The target was a tRNA adenosine deaminase-associated protein from Actinomycetes, or possibly one domain of it. Its binding site spanned helices and loops in which hydrophobic side chains lay among many acidic ones.

Target sequence: MSDEDSLDFAIVVYREDDIWEAETLPVALTSDLDGLIHALRQQPSMNGTIGLVAVGDEFFVALRVFGERVEVFLSDIAASWDFPLAQQALEYLDVPVPDEDELDAILQDEETALPAGDLSIFADLGLDEMELGILSGDIDLLPEDVLSSIAARLGFSEPFERAIDSVFG

Starting design, a 68-residue minibinder: SVEAWGEAVEAAAKYLFDLADRLANGDEELRKYLRRVAIYYISQLFVPYLRARKEEEKREEEEEEENN

The predicted pose of the binder on its target:
Amino acid sequence: MSDEDSLDFAIVVYREDDIWEAETLPVALTSDLDGLIHALRQQPSMNGTIGLVAVGDEFFVALRVFGERVEVFLSDIAASWDFPLAQQALEYLDVPVPDEDELDAILQDEETALPAGDLSIFADLGLDEMELGILSGDIDLLPEDVLSSIAARLGFSEPFERAIDSVFG
Amino acid sequence: SVEAWGEAVEAAAKYLFDLADRLANGDEELRKYLRRVAIYYISQLFVPYLRARKEEEKREEEEEEENN
């Protein structure tokens, strides 16, 4: 397994007794959206259960599950050309995979990522949709760095970083 | 039409990137930031267009099946 050079990880974040907790999920779920949703449902949280998934140096997916309601955010719509999780995210969102020539014409700068999905996924927690969009578009940051910034903004950096340390440890 | 919508989104994207560059006026860090702001607005235009295009293709397929 070549995971040591890969930044693939999935983390579930939830509140228990007003304390944020975070735990790693099996790496196989980084390509299995339905599996991720199922796993998040096993850890119910009154403010929704959060999933944060990084795939290589390429993109991330954020999930939030409130019982049967699921919110999905994909950081880079172009990841759908190459990555199963991104394809599954667009399918869930009922967004077609974009045509490569059309997206290239719109972006002009290939270093730029265009997000899709529920941009307001964390708005009630203090990260509004414009802030999430701006943060996810910063291609100078690795997906794990963007997720760390999200964790800091939402107030669960410590458990999140512990979970990430266990992935690399 | 959906095709006209797509052309308008592309034109809006070019306009927003040009505007970001002009407003930054050579300040590279400001240019990067303003282009990310532009990306946020472009996503607000492009993703709904893609979804609408899929819905229109679905309706056209259903109408063709009913007429055949």

All structures and outcomes were computed, with effects on binding judged from a predicted interface rather than measured. The binder met the site with two helices, and each round introduced one or more substitutions into the running best, initially the starting design.

## Round 1: Tyr49Ile/Lys54Arg

On binder helix 2, Tyr49 packed against and hydrogen-bonded to target Glu102, while Lys54 formed a salt bridge with target Asp94 and touched Pro96. The double substitution ranked lower than the starting design. Arg54 kept both partners and binder Lys58 also paired with Asp94, but Ile49 made no stable contact. Losing the tyrosine's interactions was the likelier cost.

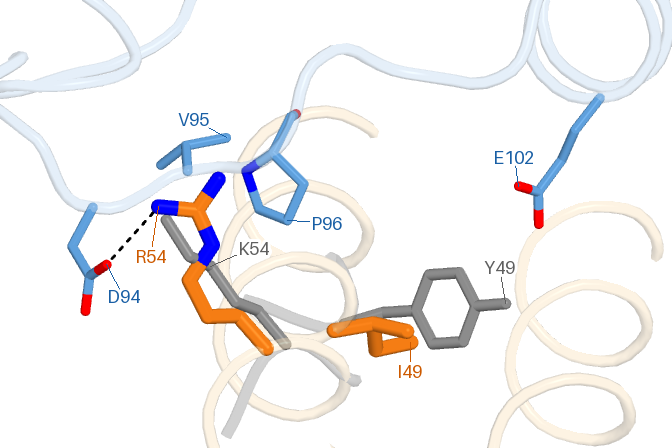
Tyr49Ile/Lys54Arg near target Asp94, Pro96 and Glu102, with old side chains gray, new ones orange and target residues blue. Only one of the repeated predictions is pictured each time, with dashes for its possible hydrogen bonds; the discussion ignores those that don't recur across predictions.

## Round 2: Phe46Leu

Phe46, on helix 2, sat among target Pro98, Glu102, Leu103, Ile106 and Leu114. With leucine there, the design underperformed in silico. Leu46 only grazed target Ile77, Leu103, Ile106 and Leu114, suggesting that it was too small to fill this largely hydrophobic pocket.

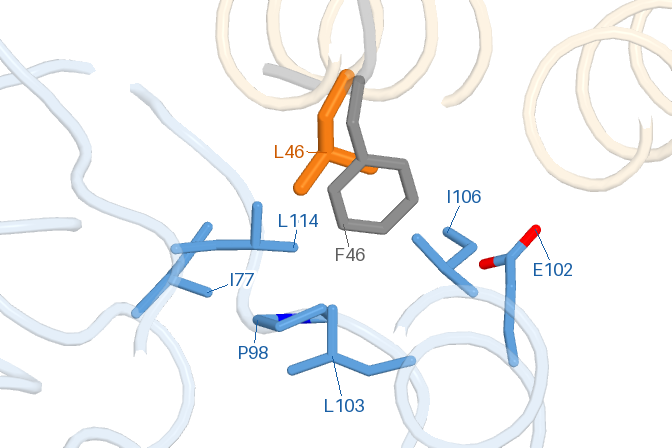
Phe46Leu among target Pro98, Leu103, Ile106 and Leu114.

## Round 3: Tyr49Arg/Arg51Asn

Tyr49 lay against target Glu102, and nearby Arg51 hydrogen-bonded to the target backbone at Leu93. Replacing both ranked far lower. Arg49 formed a salt bridge with Glu102, while the shorter Asn51 only brushed target Asp94 and Val95. The new charge pair apparently could not offset the lost ring packing and backbone bond.

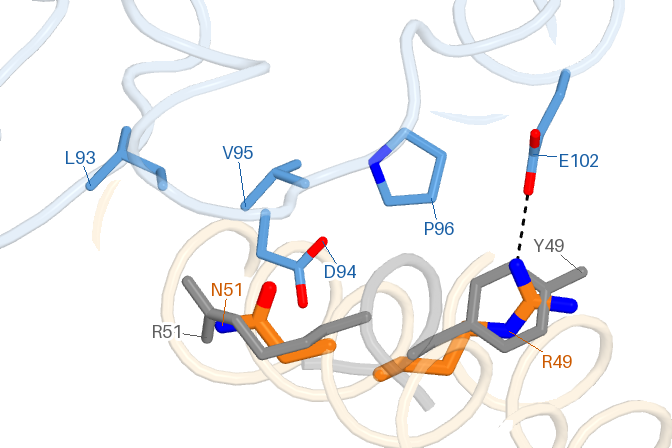
Tyr49Arg/Arg51Asn beside target Leu93, Asp94, Val95 and Glu102.

## Round 4: Val9Phe/Glu10Ile

On helix 1, Val9 rested on target Ile106 and Glu10 on target Ala105. This variant underperformed by a wide margin in silico. Both new residues kept those partners, while binder Phe46 exchanged target Glu102 for Ile77. The bulky Phe9 may have disturbed nearby packing, although neither substitution was tested alone.

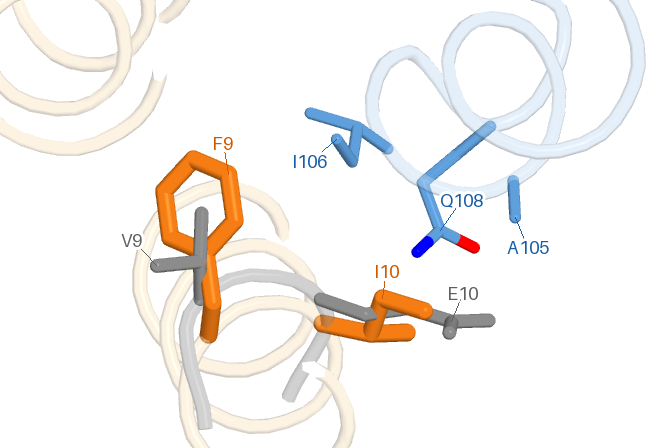
Val9Phe/Glu10Ile beside target Ala105 and Ile106.

## Round 5: Ile42Glu

Ile42, on helix 2, made only glancing contact with target Ile106 and Leu114. The glutamate variant ranked far lower and could not be placed reliably on the target. A negative charge was probably costly beside hydrophobic residues on an already acidic surface.

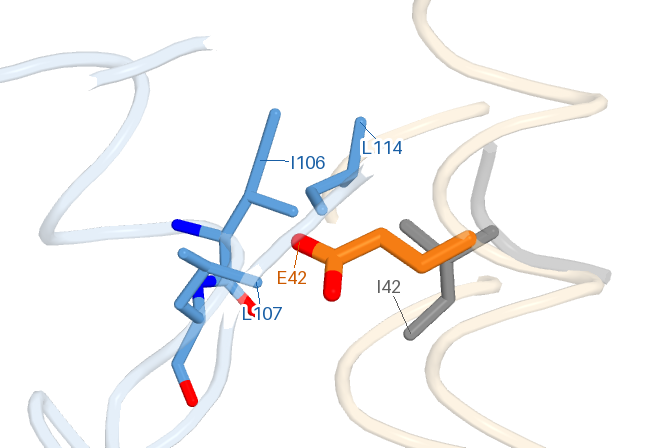
Ile42Glu, overlaid on the earlier design's pose, near target Ile106, Leu107 and Leu114.

## Round 6: Arg36Met/Tyr49Thr

Arg36, on helix 2, lay along target Ile134 and Gly137 and formed a salt bridge with Asp138, while Tyr49 engaged target Glu102. The pair of substitutions ranked far below the running best. Met36 still touched Ile134 and Asp138 but had no charge to pair, and Thr49 scarcely reached Glu102. Either loss could have contributed.

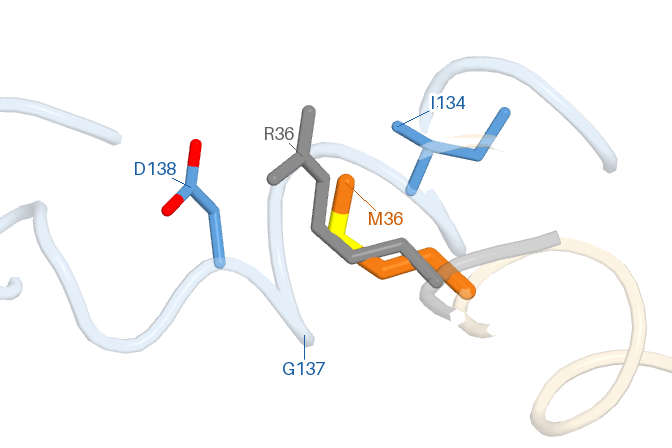
Arg36Met beside target Ile134, Gly137 and Asp138.

## Round 7: Lys14Tyr

Lys14, on helix 1, leaned against target Gln108. Tyrosine left the ranking essentially unchanged and was not kept. It touched the same glutamine, suggesting that this position depended little on a positive charge.

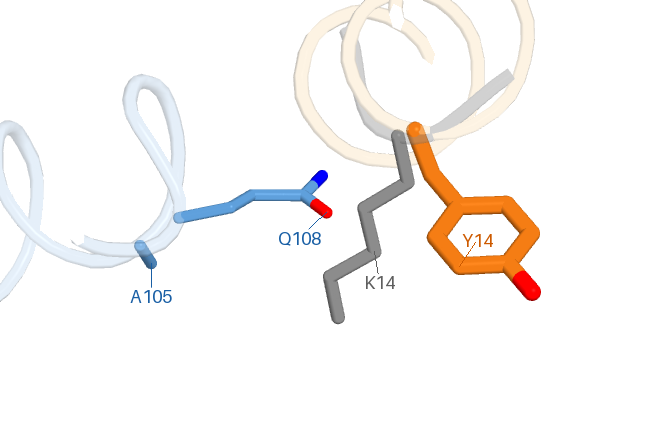
Lys14Tyr near target Ala105 and Gln108.

## Round 8: Val37Phe/Tyr40Glu

On helix 2, Val37 contacted target Ile134, and Tyr40 covered target Glu129 and Met130. The variant underperformed in silico. Phe37 reached Met130 as well as Ile134, and Glu40 hydrogen-bonded to the target backbone at Gly133 and Ile134, but binder Tyr41 lost Met130. Trading a ring for an acid, or crowding by Phe37, may have outweighed the gains.

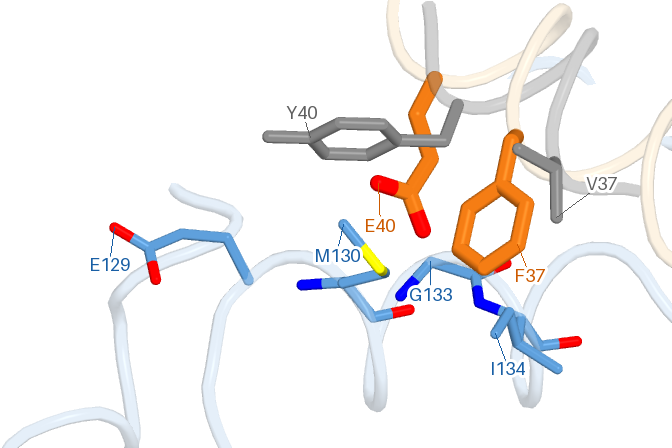
Val37Phe/Tyr40Glu against target Glu129, Met130, Gly133 and Ile134.

## Round 9: Leu50Arg/Arg51Leu

Leu50, on helix 2, packed against target loop residues Val95 and Pro96, and Arg51 bonded to the backbone of target Leu93. Swapping the two ranked far lower, and no dependable binding pose emerged. The swap presumably put a charge on a nonpolar patch while removing a hydrogen bond.

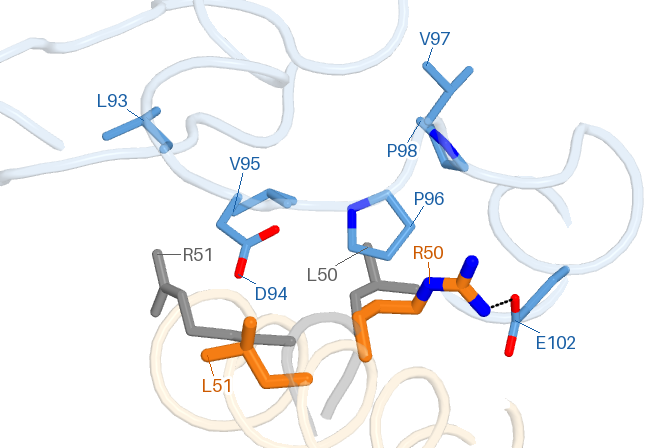
Leu50Arg/Arg51Leu near target Leu93, Val95 and Pro96.

## Round 10: Ile39Ala

Ile39, on helix 2, touched Thr112 in a target loop. Alanine outperformed it in silico, and this design became the running best. Ala39 still met Thr112, binder Phe17 now reached it too, and binder Ile42 replaced Ser43 against target Leu114. In this pose, trimming the branched side chain may have let its neighbors settle closer.

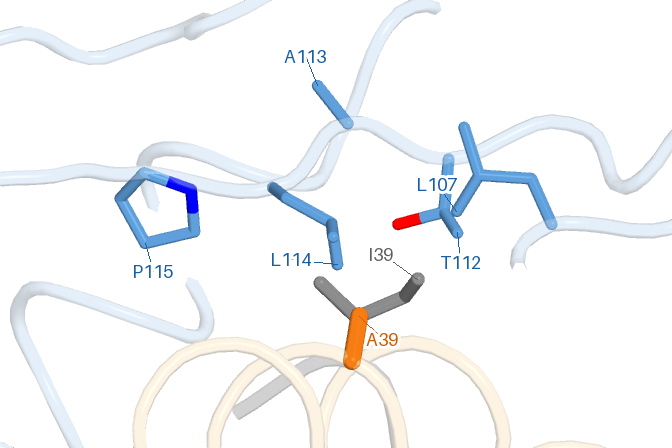
Ile39Ala beside target Leu107, Thr112 and Leu114.

## Round 11: Glu10His/Arg53Glu

In the running best, Glu10 skimmed target Ala105, Ile106 and Gln108, and Arg53 on helix 2 formed salt bridges with target Asp99 and Glu102. The variant ranked about level and was set aside. His10 packed against Ala105 and Ile106 and hydrogen-bonded to the Ala105 backbone, whereas Glu53 faced the like charge of Glu102. A gain and a loss may have canceled, or both may have mattered little.

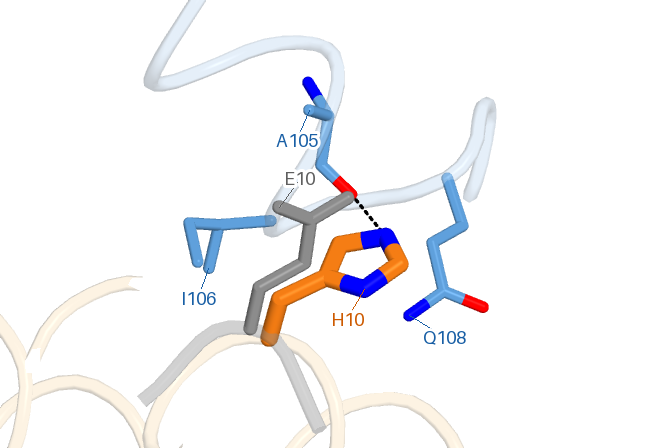
Glu10His beside target Ala105, Ile106 and Gln108.

## Round 12: Ser43Ala/Pro48Ala

Within helix 2, Ser43 touched target Pro115, while Pro48 had no consistent partner. The double alanine variant ranked higher and was carried forward. Ala43 packed against target Leu114 and Pro115, binder Gln44 reached target Leu119, and Ala48 still made no stable contact. Better nonpolar packing could explain the gain, as could a more regular helix, since proline interrupts helical hydrogen bonding.

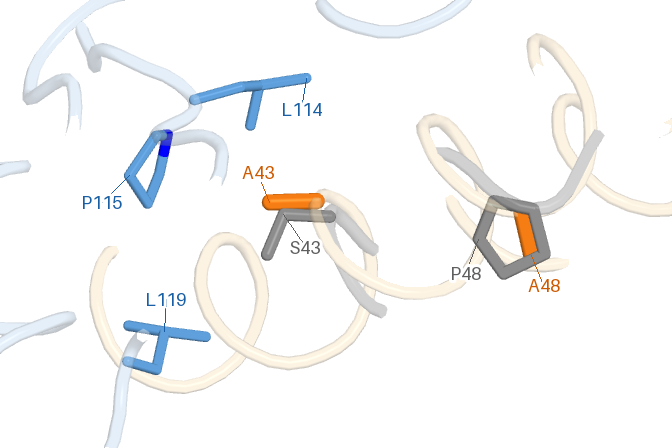
Ser43Ala/Pro48Ala with target Leu114, Pro115 and Leu119.

## Round 13: Tyr40Ala/Leu50Gly

Tyr40 now lay against target Leu119, Glu129 and Met130, and Leu50 against target Pro96 and Pro98. Truncating both underperformed heavily in silico and left the binder's placement uncertain. The likely cause was lost packing at two separate patches, perhaps compounded by glycine loosening the helix.

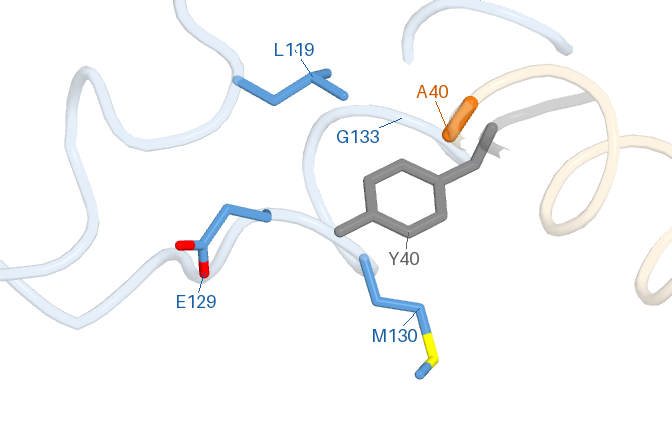
Tyr40Ala near target Leu119, Glu129 and Met130.

## Round 14: Glu10Ile/Arg35Val

Glu10 contacted target Ala105, and Arg35 on helix 2 formed a salt bridge with target Glu110. Together the substitutions outperformed the running best in silico, and both were kept. Ile10 stayed on Ala105, Val35 packed against target Glu110 and Thr112, and binder Arg31 took over the salt bridge. The design may thus have gained nonpolar contact without sacrificing the charge pair. The presence of Glu10Ile here also pointed to Val9Phe as the liability in round 4, though the backgrounds differed.

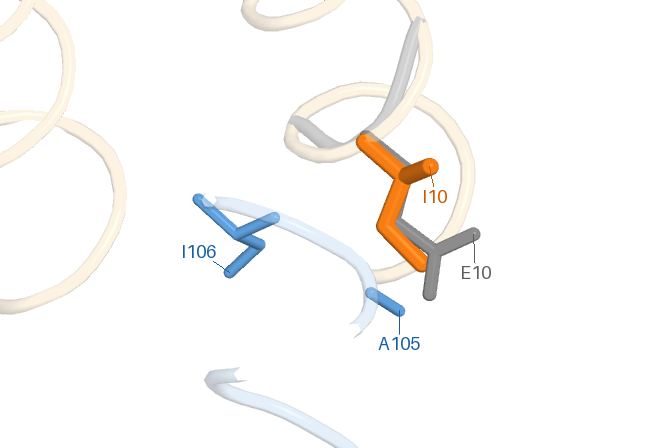
Glu10Ile beside target Ala105 and Ile106.

## Round 15: Ala39Tyr/Leu50Met

Ala39 touched target Thr112, and Leu50 spanned target Val95, Pro96 and Pro98. This combination ranked far lower. Tyr39 spread across target Ile106, Leu107, Glu110, Thr112 and Leu114 and hydrogen-bonded to the Leu107 backbone. However, binder Phe17, Val35 and Ile42 lost Leu107, Thr112 and Leu114, respectively, and Met50 missed Val95. The tyrosine probably displaced useful packing, though methionine may have shared the cost.

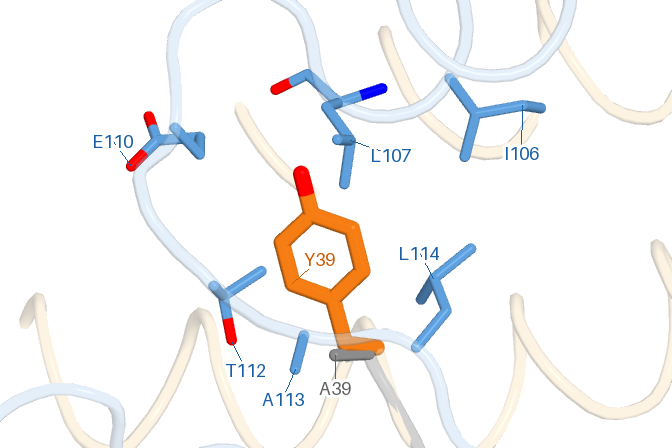
Ala39Tyr among target Ile106, Leu107, Thr112 and Leu114.

## Round 16: Ala39Trp/Ala43Tyr

The two alanines faced one target loop, Ala39 at Thr112 and Ala43 at Leu114 and Pro115. The aromatic pair ranked on a par with the running best and was not adopted. Trp39 met target Ile106, Leu114 and Pro115, Tyr43 met target Ala116 and Leu119, and both hydrogen-bonded to the target backbone. The binder shifted, parting its Val9 from Ile106 and its Phe17 from target Leu107 and Glu110. The rings seemed to be accommodated by exchanging one set of contacts for another.

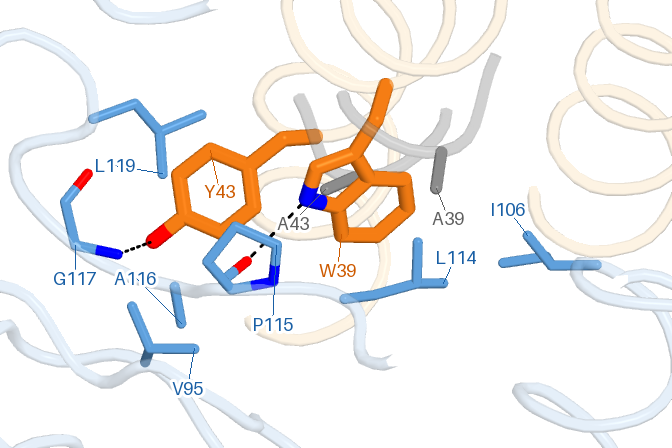
Ala39Trp/Ala43Tyr near target Ile106, Leu114, Pro115, Ala116 and Leu119.

## Round 17: Val35Ala

Val35 rested on target Glu110 and Thr112. The ranking hardly moved with alanine, so valine stayed. Ala35 only brushed Glu110, and binder Ala39 lost Thr112, suggesting that these contacts contributed little and that valine's packing was not the main gain in round 14.

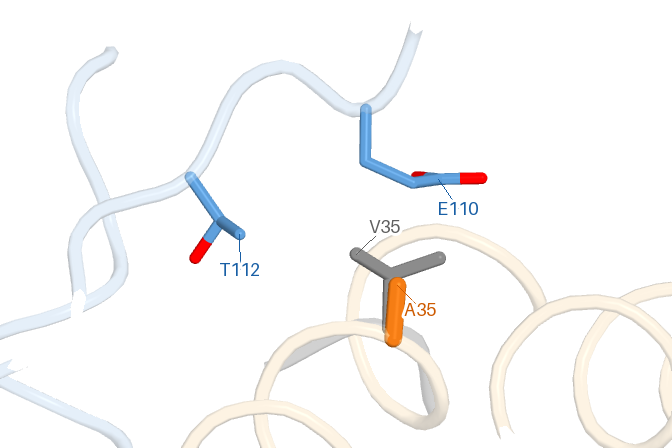
Val35Ala beside target Glu110 and Thr112.

## Round 18: Leu50Ile

Leu50 covered target Val95, Pro96 and Pro98. Its isomer ranked about the same, leaving the running best in place. Ile50 kept Val95 and Pro96. Elsewhere, binder Arg36 regained its salt bridge with target Asp138, Arg51 bonded to the backbone of target Asp94, and Val47 lost target Ala116. A similarly sized hydrophobic residue appeared sufficient here.

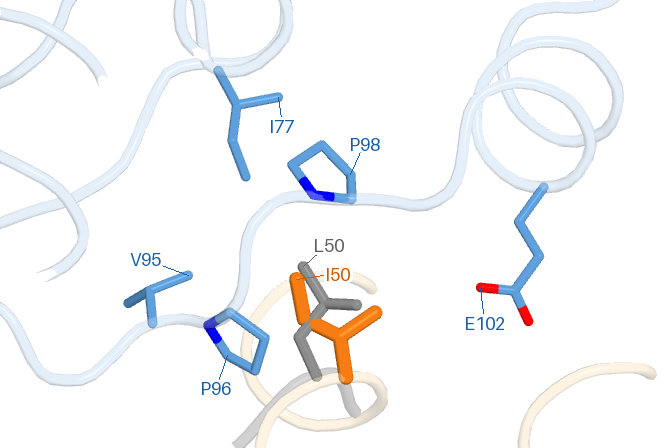
Leu50Ile beside target Val95, Pro96 and Pro98.

## Overall result

The best design came from round 14. It carried Glu10Ile/Arg35Val/Ile39Ala/Ser43Ala/Pro48Ala, ranked far higher than the start and had a confidently predicted interface.

Final sequence: SVEAWGEAVIAAAKYLFDLADRLANGDEELRKYLVRVAAYYIAQLFVAYLRARKEEEKREEEEEEENN

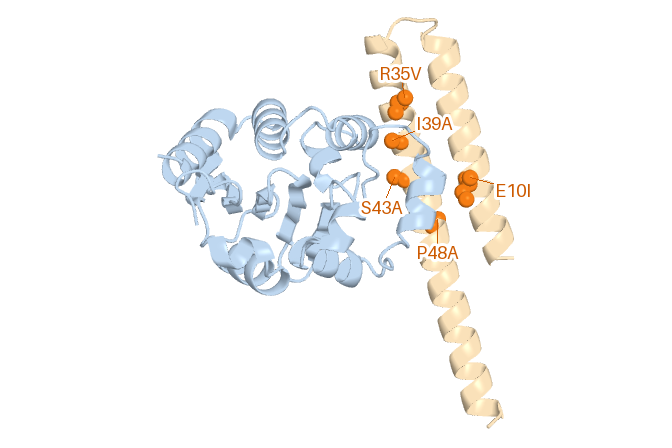
The final complex, with the target pale blue, the binder pale orange and side chains that differ from the start as orange spheres.

The predictions favored a hydrophobic face along binder helix 2. The clearest preferences were for Phe46 over leucine in the pocket around target Leu103 and Ile106, and for Ile42 over glutamate beside target Leu114. Leucine or isoleucine suited position 50, against target Val95 and Pro96. Paired substitutions supported, less directly, keeping Tyr40 on target Met130 and Tyr49 on target Glu102, along with Arg36 near target Asp138 and Arg51 at the target backbone. Basic residues complemented the site's acids, although Arg53 was replaceable in one pairing.

Higher-ranking designs had alanine at binder position 39, alanines at 43 and 48 together, and nonpolar residues at 10 and 35 together, while position 14 tolerated an aromatic ring. The predictions disfavored designs that put charges on the hydrophobic face, stripped the side chains from 40 and 50, or included a bulky residue at 9. Designs with large rings at 39 ranked no higher despite their added contacts, so predicted binding was best served by small residues facing the target loop from Thr112 to Pro115, with the larger hydrophobic anchors left intact.